User: A loop tyrosine, flanked by a lysine and a glutamate, marks this site on a PqqD family protein from Bacteroidales.

Target: MRIKEGFKMRTLGNEFIIVGEGLAQVNFNKMISLNHTAAYLWQEVFGKEFTNADLVKLLLDKYEVTEEVATADVDNLVKKWIEAGLVEE

Starting antibody Fv: VH: EVQLVESGGGLVQPGGSLRLSCAASGFTFRSYNIHWVRQSPGKGLEWVARIKPRRGTTRYADSVKGRFTISADTSKNTAYLQMNSLRAEDTAIYYCSREYHGYIAGLDYWGQGTLVTVSS VL: DIQMTQSPILLSASVGDRVTITCRASQDILPFLAWYQQRTNGSPRLLIYSAYDLQSGVPSRFSGSRSGTDFTLTISSLQPEDEADYYCQQYYSLPWTFGAGTKVEIK

How do they meet?

Advisor: The heavy chain surrounds that tyrosine, target Tyr63, and nearby Asp61 and Glu64. The light chain covers target Phe16 and the helix from His36 to Glu44. Numbering is sequential along each chain. All structures and binding outcomes here are computed predictions, with nothing measured at the bench.

User: What do heavy-chain R30S and A105P with light-chain P31V do?

Advisor: The design scores above the start and becomes the running best. Light-chain Val31 keeps proline's contacts with target Phe16 and His36, heavy-chain Pro105 still rests on target Tyr63, and heavy-chain Ser30 stays clear. Heavy-chain Asn33 gains target Glu64 while light-chain Arg66 leaves target Phe16, so the contacts offer no clear explanation.

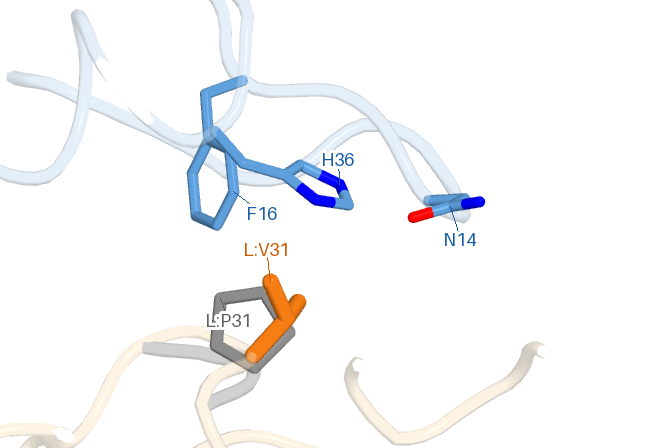
Light-chain P31V near target Phe16 and His36, with the old side chain gray, the new orange and target residues blue. Here and below, any dashes link polar atoms that lie close in one sampled model; the text goes by what most predictions agree on, which may be fewer bonds.

User: And heavy-chain R59K with light-chain V31H and D53T?

Advisor: That ranks far worse. Light-chain His31 adds a hydrogen bond to target His36, but heavy-chain positions 50 and 59 lose their salt bridges to target Asp61, and light-chain Phe32 leaves target His36. An added hydrogen bond doesn't guarantee improvement.

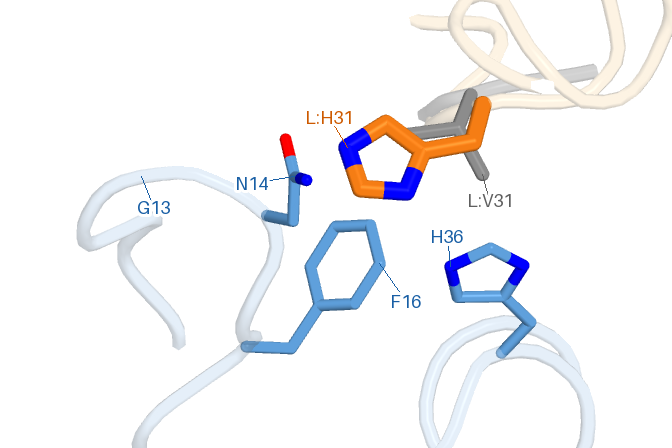
Light-chain V31H beside target Asn14, Phe16 and His36.

User: How about heavy-chain G102A with light-chain L30P and S93R?

Advisor: It scores far below the running best, with no reliable binding mode predicted. Light-chain Leu30 normally nestles among target Met9, Phe16, Ala39 and Gln43, and proline may lack its reach. Heavy-chain Gly102, whose backbone hydrogen-bonds to target Glu64's, may also tolerate a side chain poorly.

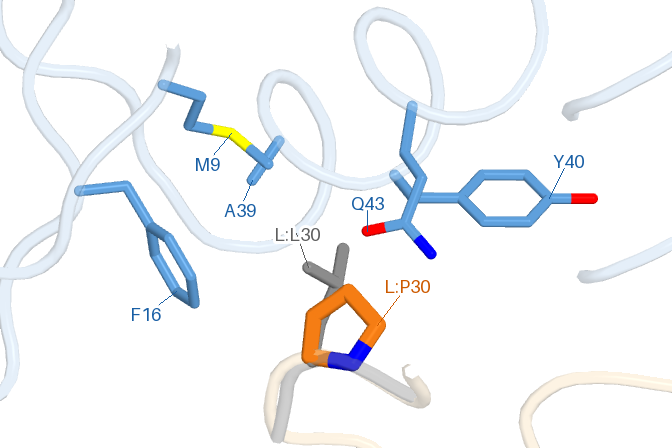
Light-chain L30P among target Met9, Phe16, Ala39 and Gln43.

User: What follows from heavy-chain S31N, R54Y and Y103V?

Advisor: The ranking is far worse, and the placement uncertain. Heavy-chain Tyr103 lies against target Thr37, Leu59, Tyr63 and Val65 and hydrogen-bonds to Asp73; valine has neither its length nor its hydroxyl. Replacing heavy-chain Arg54 also removes the charge paired with target Glu64.

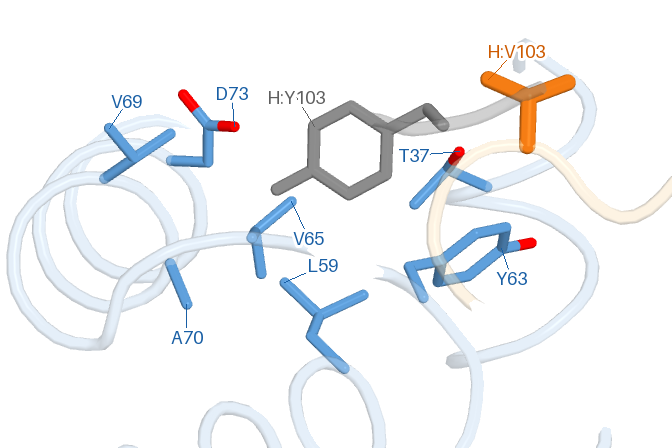
Heavy-chain Y103V with target Thr37, Leu59, Tyr63, Val65 and Asp73.

User: Heavy-chain R54H with light-chain V31I and Y92L?

Advisor: This design ranks far worse and finds no convincing fit. Light-chain Tyr92 packs against target Tyr40 and hydrogen-bonds to Gln43 and Glu44, which leucine's side chain cannot do. Histidine, shorter and mostly neutral, probably substitutes poorly for heavy-chain Arg54.

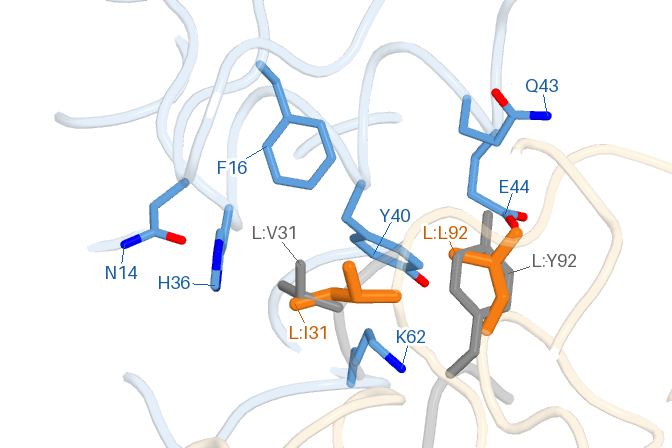
Light-chain Y92L and V31I with target Phe16, His36, Tyr40, Gln43 and Glu44.

User: Where do heavy-chain R55K, G102K and Y103L land?

Advisor: Far below the running best, without a dependable predicted complex. Leucine keeps the hydrophobicity of heavy-chain Tyr103 but cannot hydrogen-bond to target Asp73, and lysine may disturb the neighboring backbone contact with target Glu64.

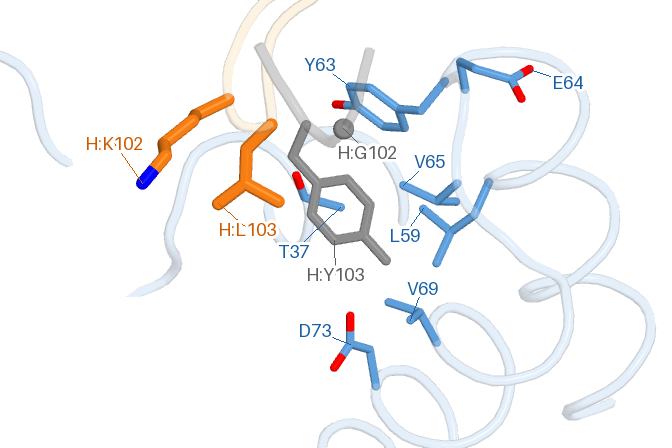
Heavy-chain Y103L and G102K, laid onto the earlier pose, near target Tyr63, Glu64 and Asp73.

User: What about heavy-chain Y103T and P105I with light-chain Y52F?

Advisor: They rank worse. Heavy-chain Thr103 only grazes target Tyr63, giving up tyrosine's broad packing and its bond to target Asp73, and heavy-chain Ile105 loses target Tyr63. Light-chain Phe52 still meets target Asn14, so the heavy-chain losses seem the likelier cause.

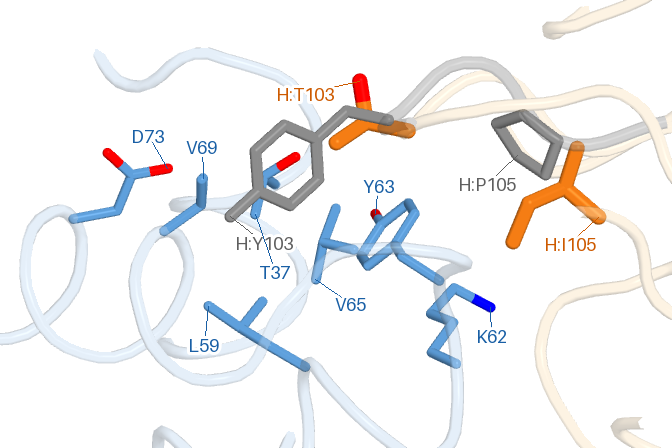
Heavy-chain Y103T and P105I near target Leu59, Tyr63 and Asp73.

User: Suppose heavy-chain S31N and K52M come with light-chain V31P?

Advisor: The combination scores below the running best. Heavy-chain Lys52 hydrogen-bonds to the backbone of target Leu60 and Tyr63 and pairs with Glu64, whereas methionine merely brushes them. The other two positions keep their contacts, but that doesn't establish which mutation is responsible.

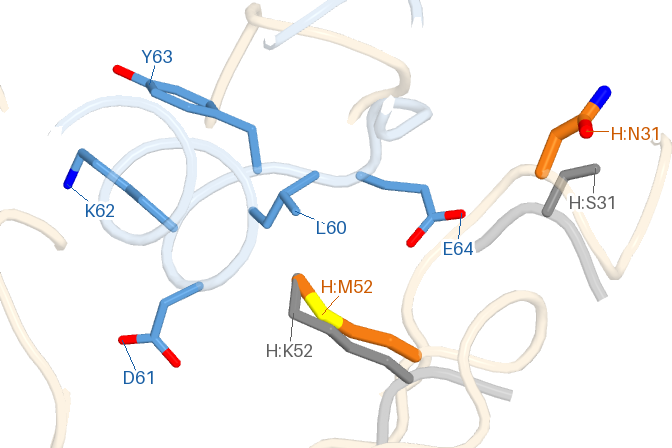
Heavy-chain K52M and S31N by target Leu60, Asp61, Tyr63 and Glu64.

User: And heavy-chain R54Y with light-chain L30D and D53E?

Advisor: Far worse in rank, with no trustworthy placement. Aspartate replaces light-chain Leu30 beside hydrophobic target Met9 and Phe16, where burying a charge is probably costly. The heavy-chain Arg54 salt bridge to target Glu64 is also forfeited.

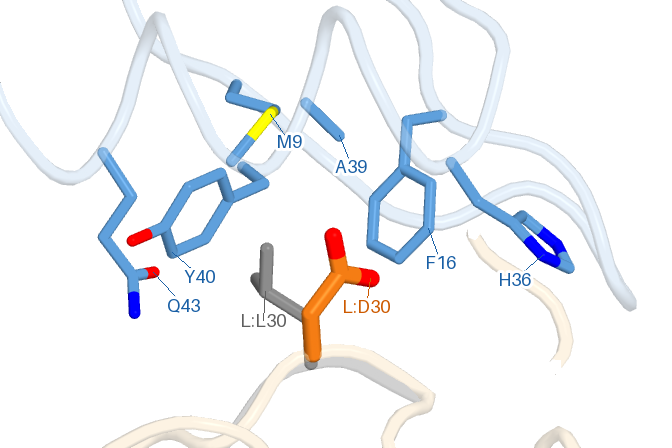
Light-chain L30D, laid onto the earlier pose, among target Met9, Phe16 and Ala39.

User: How do heavy-chain I34M, H101G and I104E fare?

Advisor: They rank better, and all three join the running best. Heavy-chain Gly101 gives up histidine's packing on target Glu64, heavy-chain Glu104 just skims target Tyr63, and heavy-chain Met34 makes no lasting contact. The contacts don't explain the gain; a change in loop shape might.

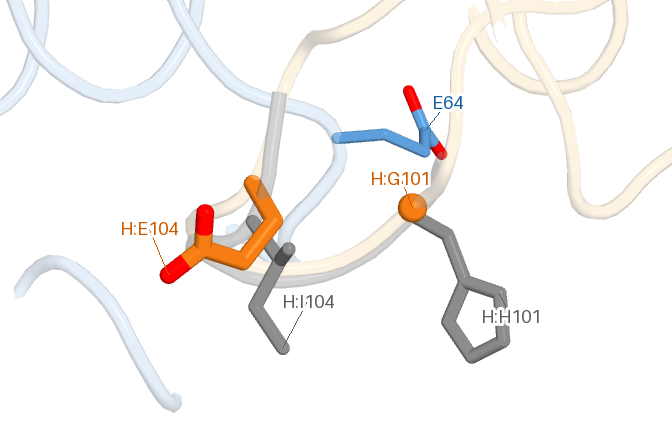
Heavy-chain H101G and I104E near target Glu64.

User: From there, heavy-chain K52M and E104I with light-chain V31P?

Advisor: This scores below the new running best. Methionine again drops the polar bonds of heavy-chain Lys52 to the target's Leu60–Glu64 stretch, and light-chain Tyr92 loses packing on target Gln43. Two mutations also undo parts of earlier improvements, so the cause is unclear.

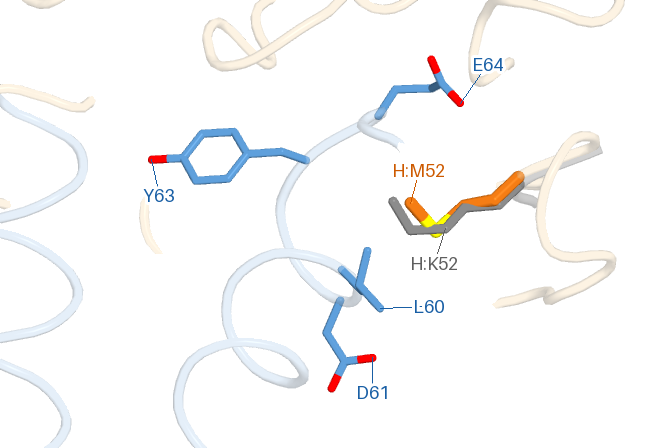
Heavy-chain K52M beside target Leu60, Asp61, Tyr63 and Glu64.

User: What happens with heavy-chain R50Y and R54L plus light-chain V31Y?

Advisor: The design ranks far worse. Light-chain Tyr31 gains a hydrogen bond to target Asn14's backbone, but the heavy chain loses both arginines' salt bridges, to target Asp61 and Glu64. Neutral replacements probably suit this acidic patch poorly.

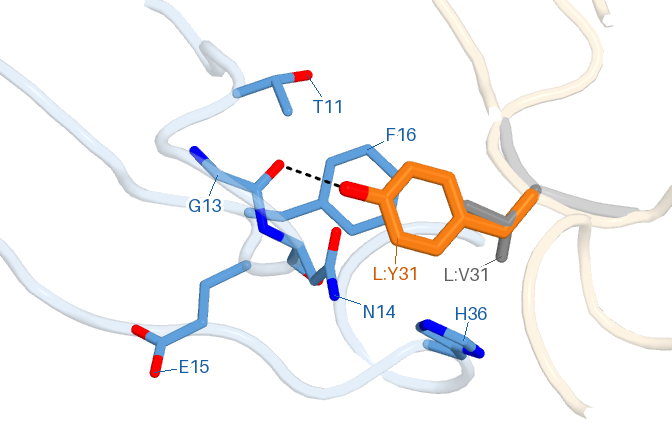
Light-chain V31Y with target Asn14, Phe16 and His36.

User: Heavy-chain R54I and Y103M with light-chain F32Y?

Advisor: These score far below the running best, and the docking is unresolved. Flexible methionine lacks the ring and hydroxyl of heavy-chain Tyr103, and isoleucine cannot pair with target Glu64. The effect of adding a hydroxyl to light-chain Phe32, beside target Tyr40, can't be separated out.

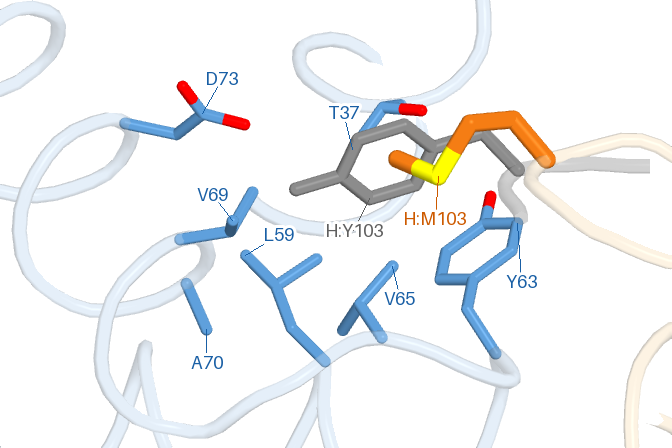
Heavy-chain Y103M among target Thr37, Leu59, Tyr63, Val65 and Asp73.

User: How about heavy-chain K52I and R54Y with light-chain F32E?

Advisor: That ranks far worse. Light-chain Glu32 forms a salt bridge with target Lys62 but surrenders the ring's packing on target Tyr40. Heavy-chain Tyr54 rests on target Thr66, and both heavy-chain mutations lose salt bridges to target Glu64. The new pairing apparently cannot compensate.

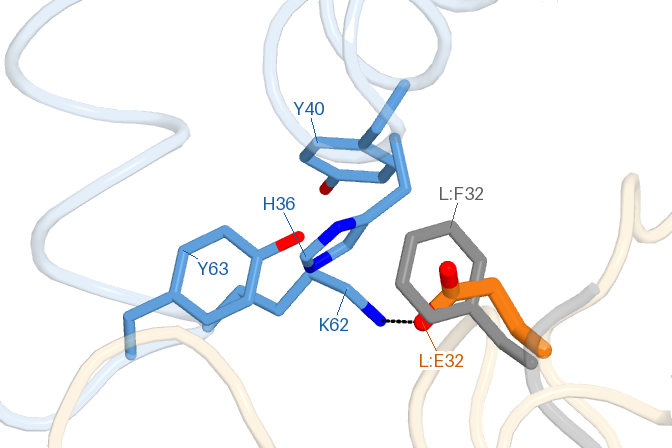
Light-chain F32E with target His36, Tyr40 and Lys62.

User: And heavy-chain G102E with light-chain S50R and Y92S?

Advisor: It scores far below the running best, leaving the binding mode in doubt. Serine is probably too short to span target Tyr40, Gln43 and Glu44 as light-chain Tyr92 does. Heavy-chain Glu102 would also put an acid near target Glu64.

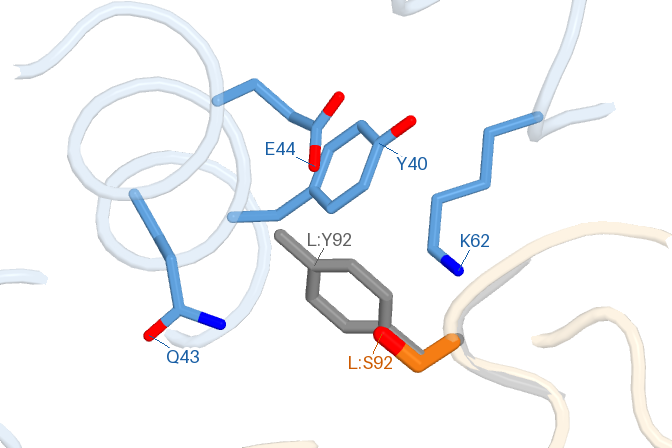
Light-chain Y92S, laid onto the earlier pose, near target Tyr40, Gln43 and Glu44.

User: What do heavy-chain R54N and G102M with light-chain D28E give?

Advisor: A design that ranks worse. Heavy-chain Asn54 trades the salt bridge to target Glu64 for a hydrogen bond. Heavy-chain Met102 touches target Val65 but loses the backbone bond to target Glu64, and light-chain Glu28 loosens aspartate's hold on target Gln43. Each could contribute.

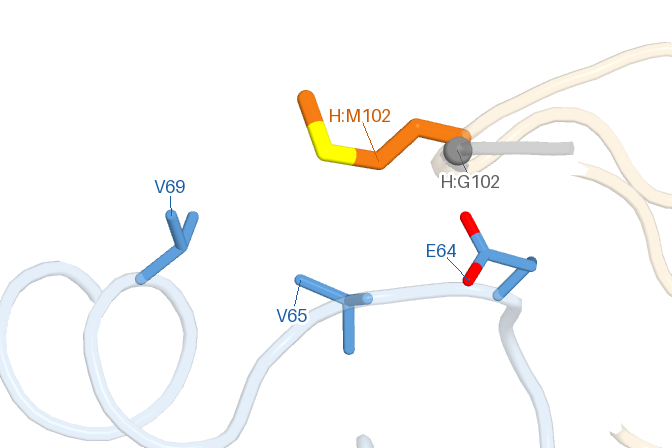
Heavy-chain G102M beside target Glu64 and Val65.

User: What about heavy-chain K52M, P53I and D108A?

Advisor: They score above the running best and are kept. Heavy-chain Met52 packs on target Asp61 without lysine's polar bonds, heavy-chain Arg50 and Arg59 lose their salt bridges to it, and the other two mutations make no steady contact. The contacts don't account for the gain. Both earlier K52M designs included light-chain V31P and kept heavy-chain Pro53, so context may matter.

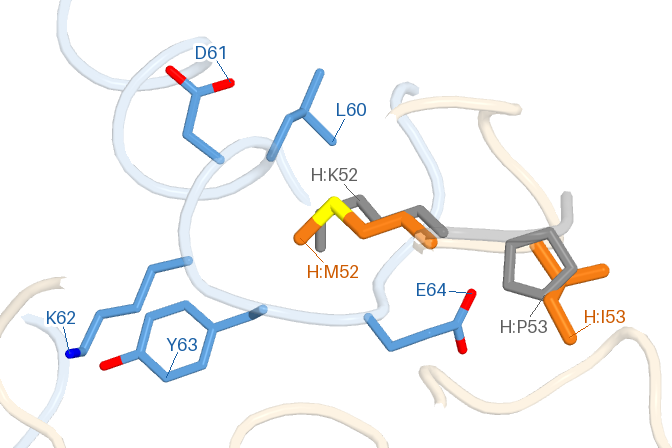
Heavy-chain K52M and P53I near target Leu60, Asp61, Tyr63 and Glu64.

User: Which design is best overall?

Advisor: That last one, which ranks far better than the start and has a confidently predicted interface. It carries heavy-chain R30S, I34M, K52M, P53I, H101G, I104E, A105P and D108A, plus light-chain P31V.

Final design: VH: EVQLVESGGGLVQPGGSLRLSCAASGFTFSSYNMHWVRQSPGKGLEWVARIMIRRGTTRYADSVKGRFTISADTSKNTAYLQMNSLRAEDTAIYYCSREYGGYEPGLAYWGQGTLVTVSS VL: DIQMTQSPILLSASVGDRVTITCRASQDILVFLAWYQQRTNGSPRLLIYSAYDLQSGVPSRFSGSRSGTDFTLTISSLQPEDEADYYCQQYYSLPWTFGAGTKVEIK

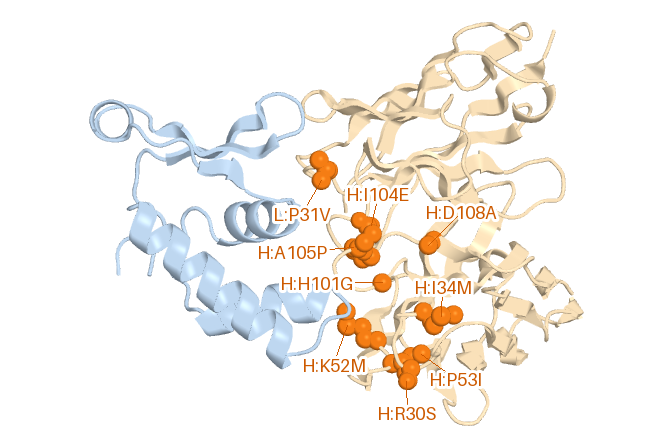
The final complex, target pale blue and binder pale orange, with side chains that differ from the start as orange spheres.

User: So what does this target want?

Advisor: No mutation appears alone, so these preferences are inferences. On the heavy chain, the predictions favor arginine at 54 to pair with target Glu64, glycine at 102 to meet its backbone, and tyrosine at 103 to pack around target Tyr63 and reach Asp73. Heavy-chain Arg50 holds target Asp61's backbone, while heavy-chain position 52 can do without a charge in some settings.

On the light chain, they favor hydrophobic Leu30 and compact Val31 over target Phe16, aromatic Phe32 against target Tyr40, and Tyr92 for hydrogen bonds to target Gln43 and Glu44.

They argue against replacing either of those tyrosines, neutralizing heavy-chain Arg54, adding a side chain at heavy-chain Gly102, or putting acids in place of light-chain Leu30 and Phe32. The predicted gains come from changes around these anchors that leave them in place.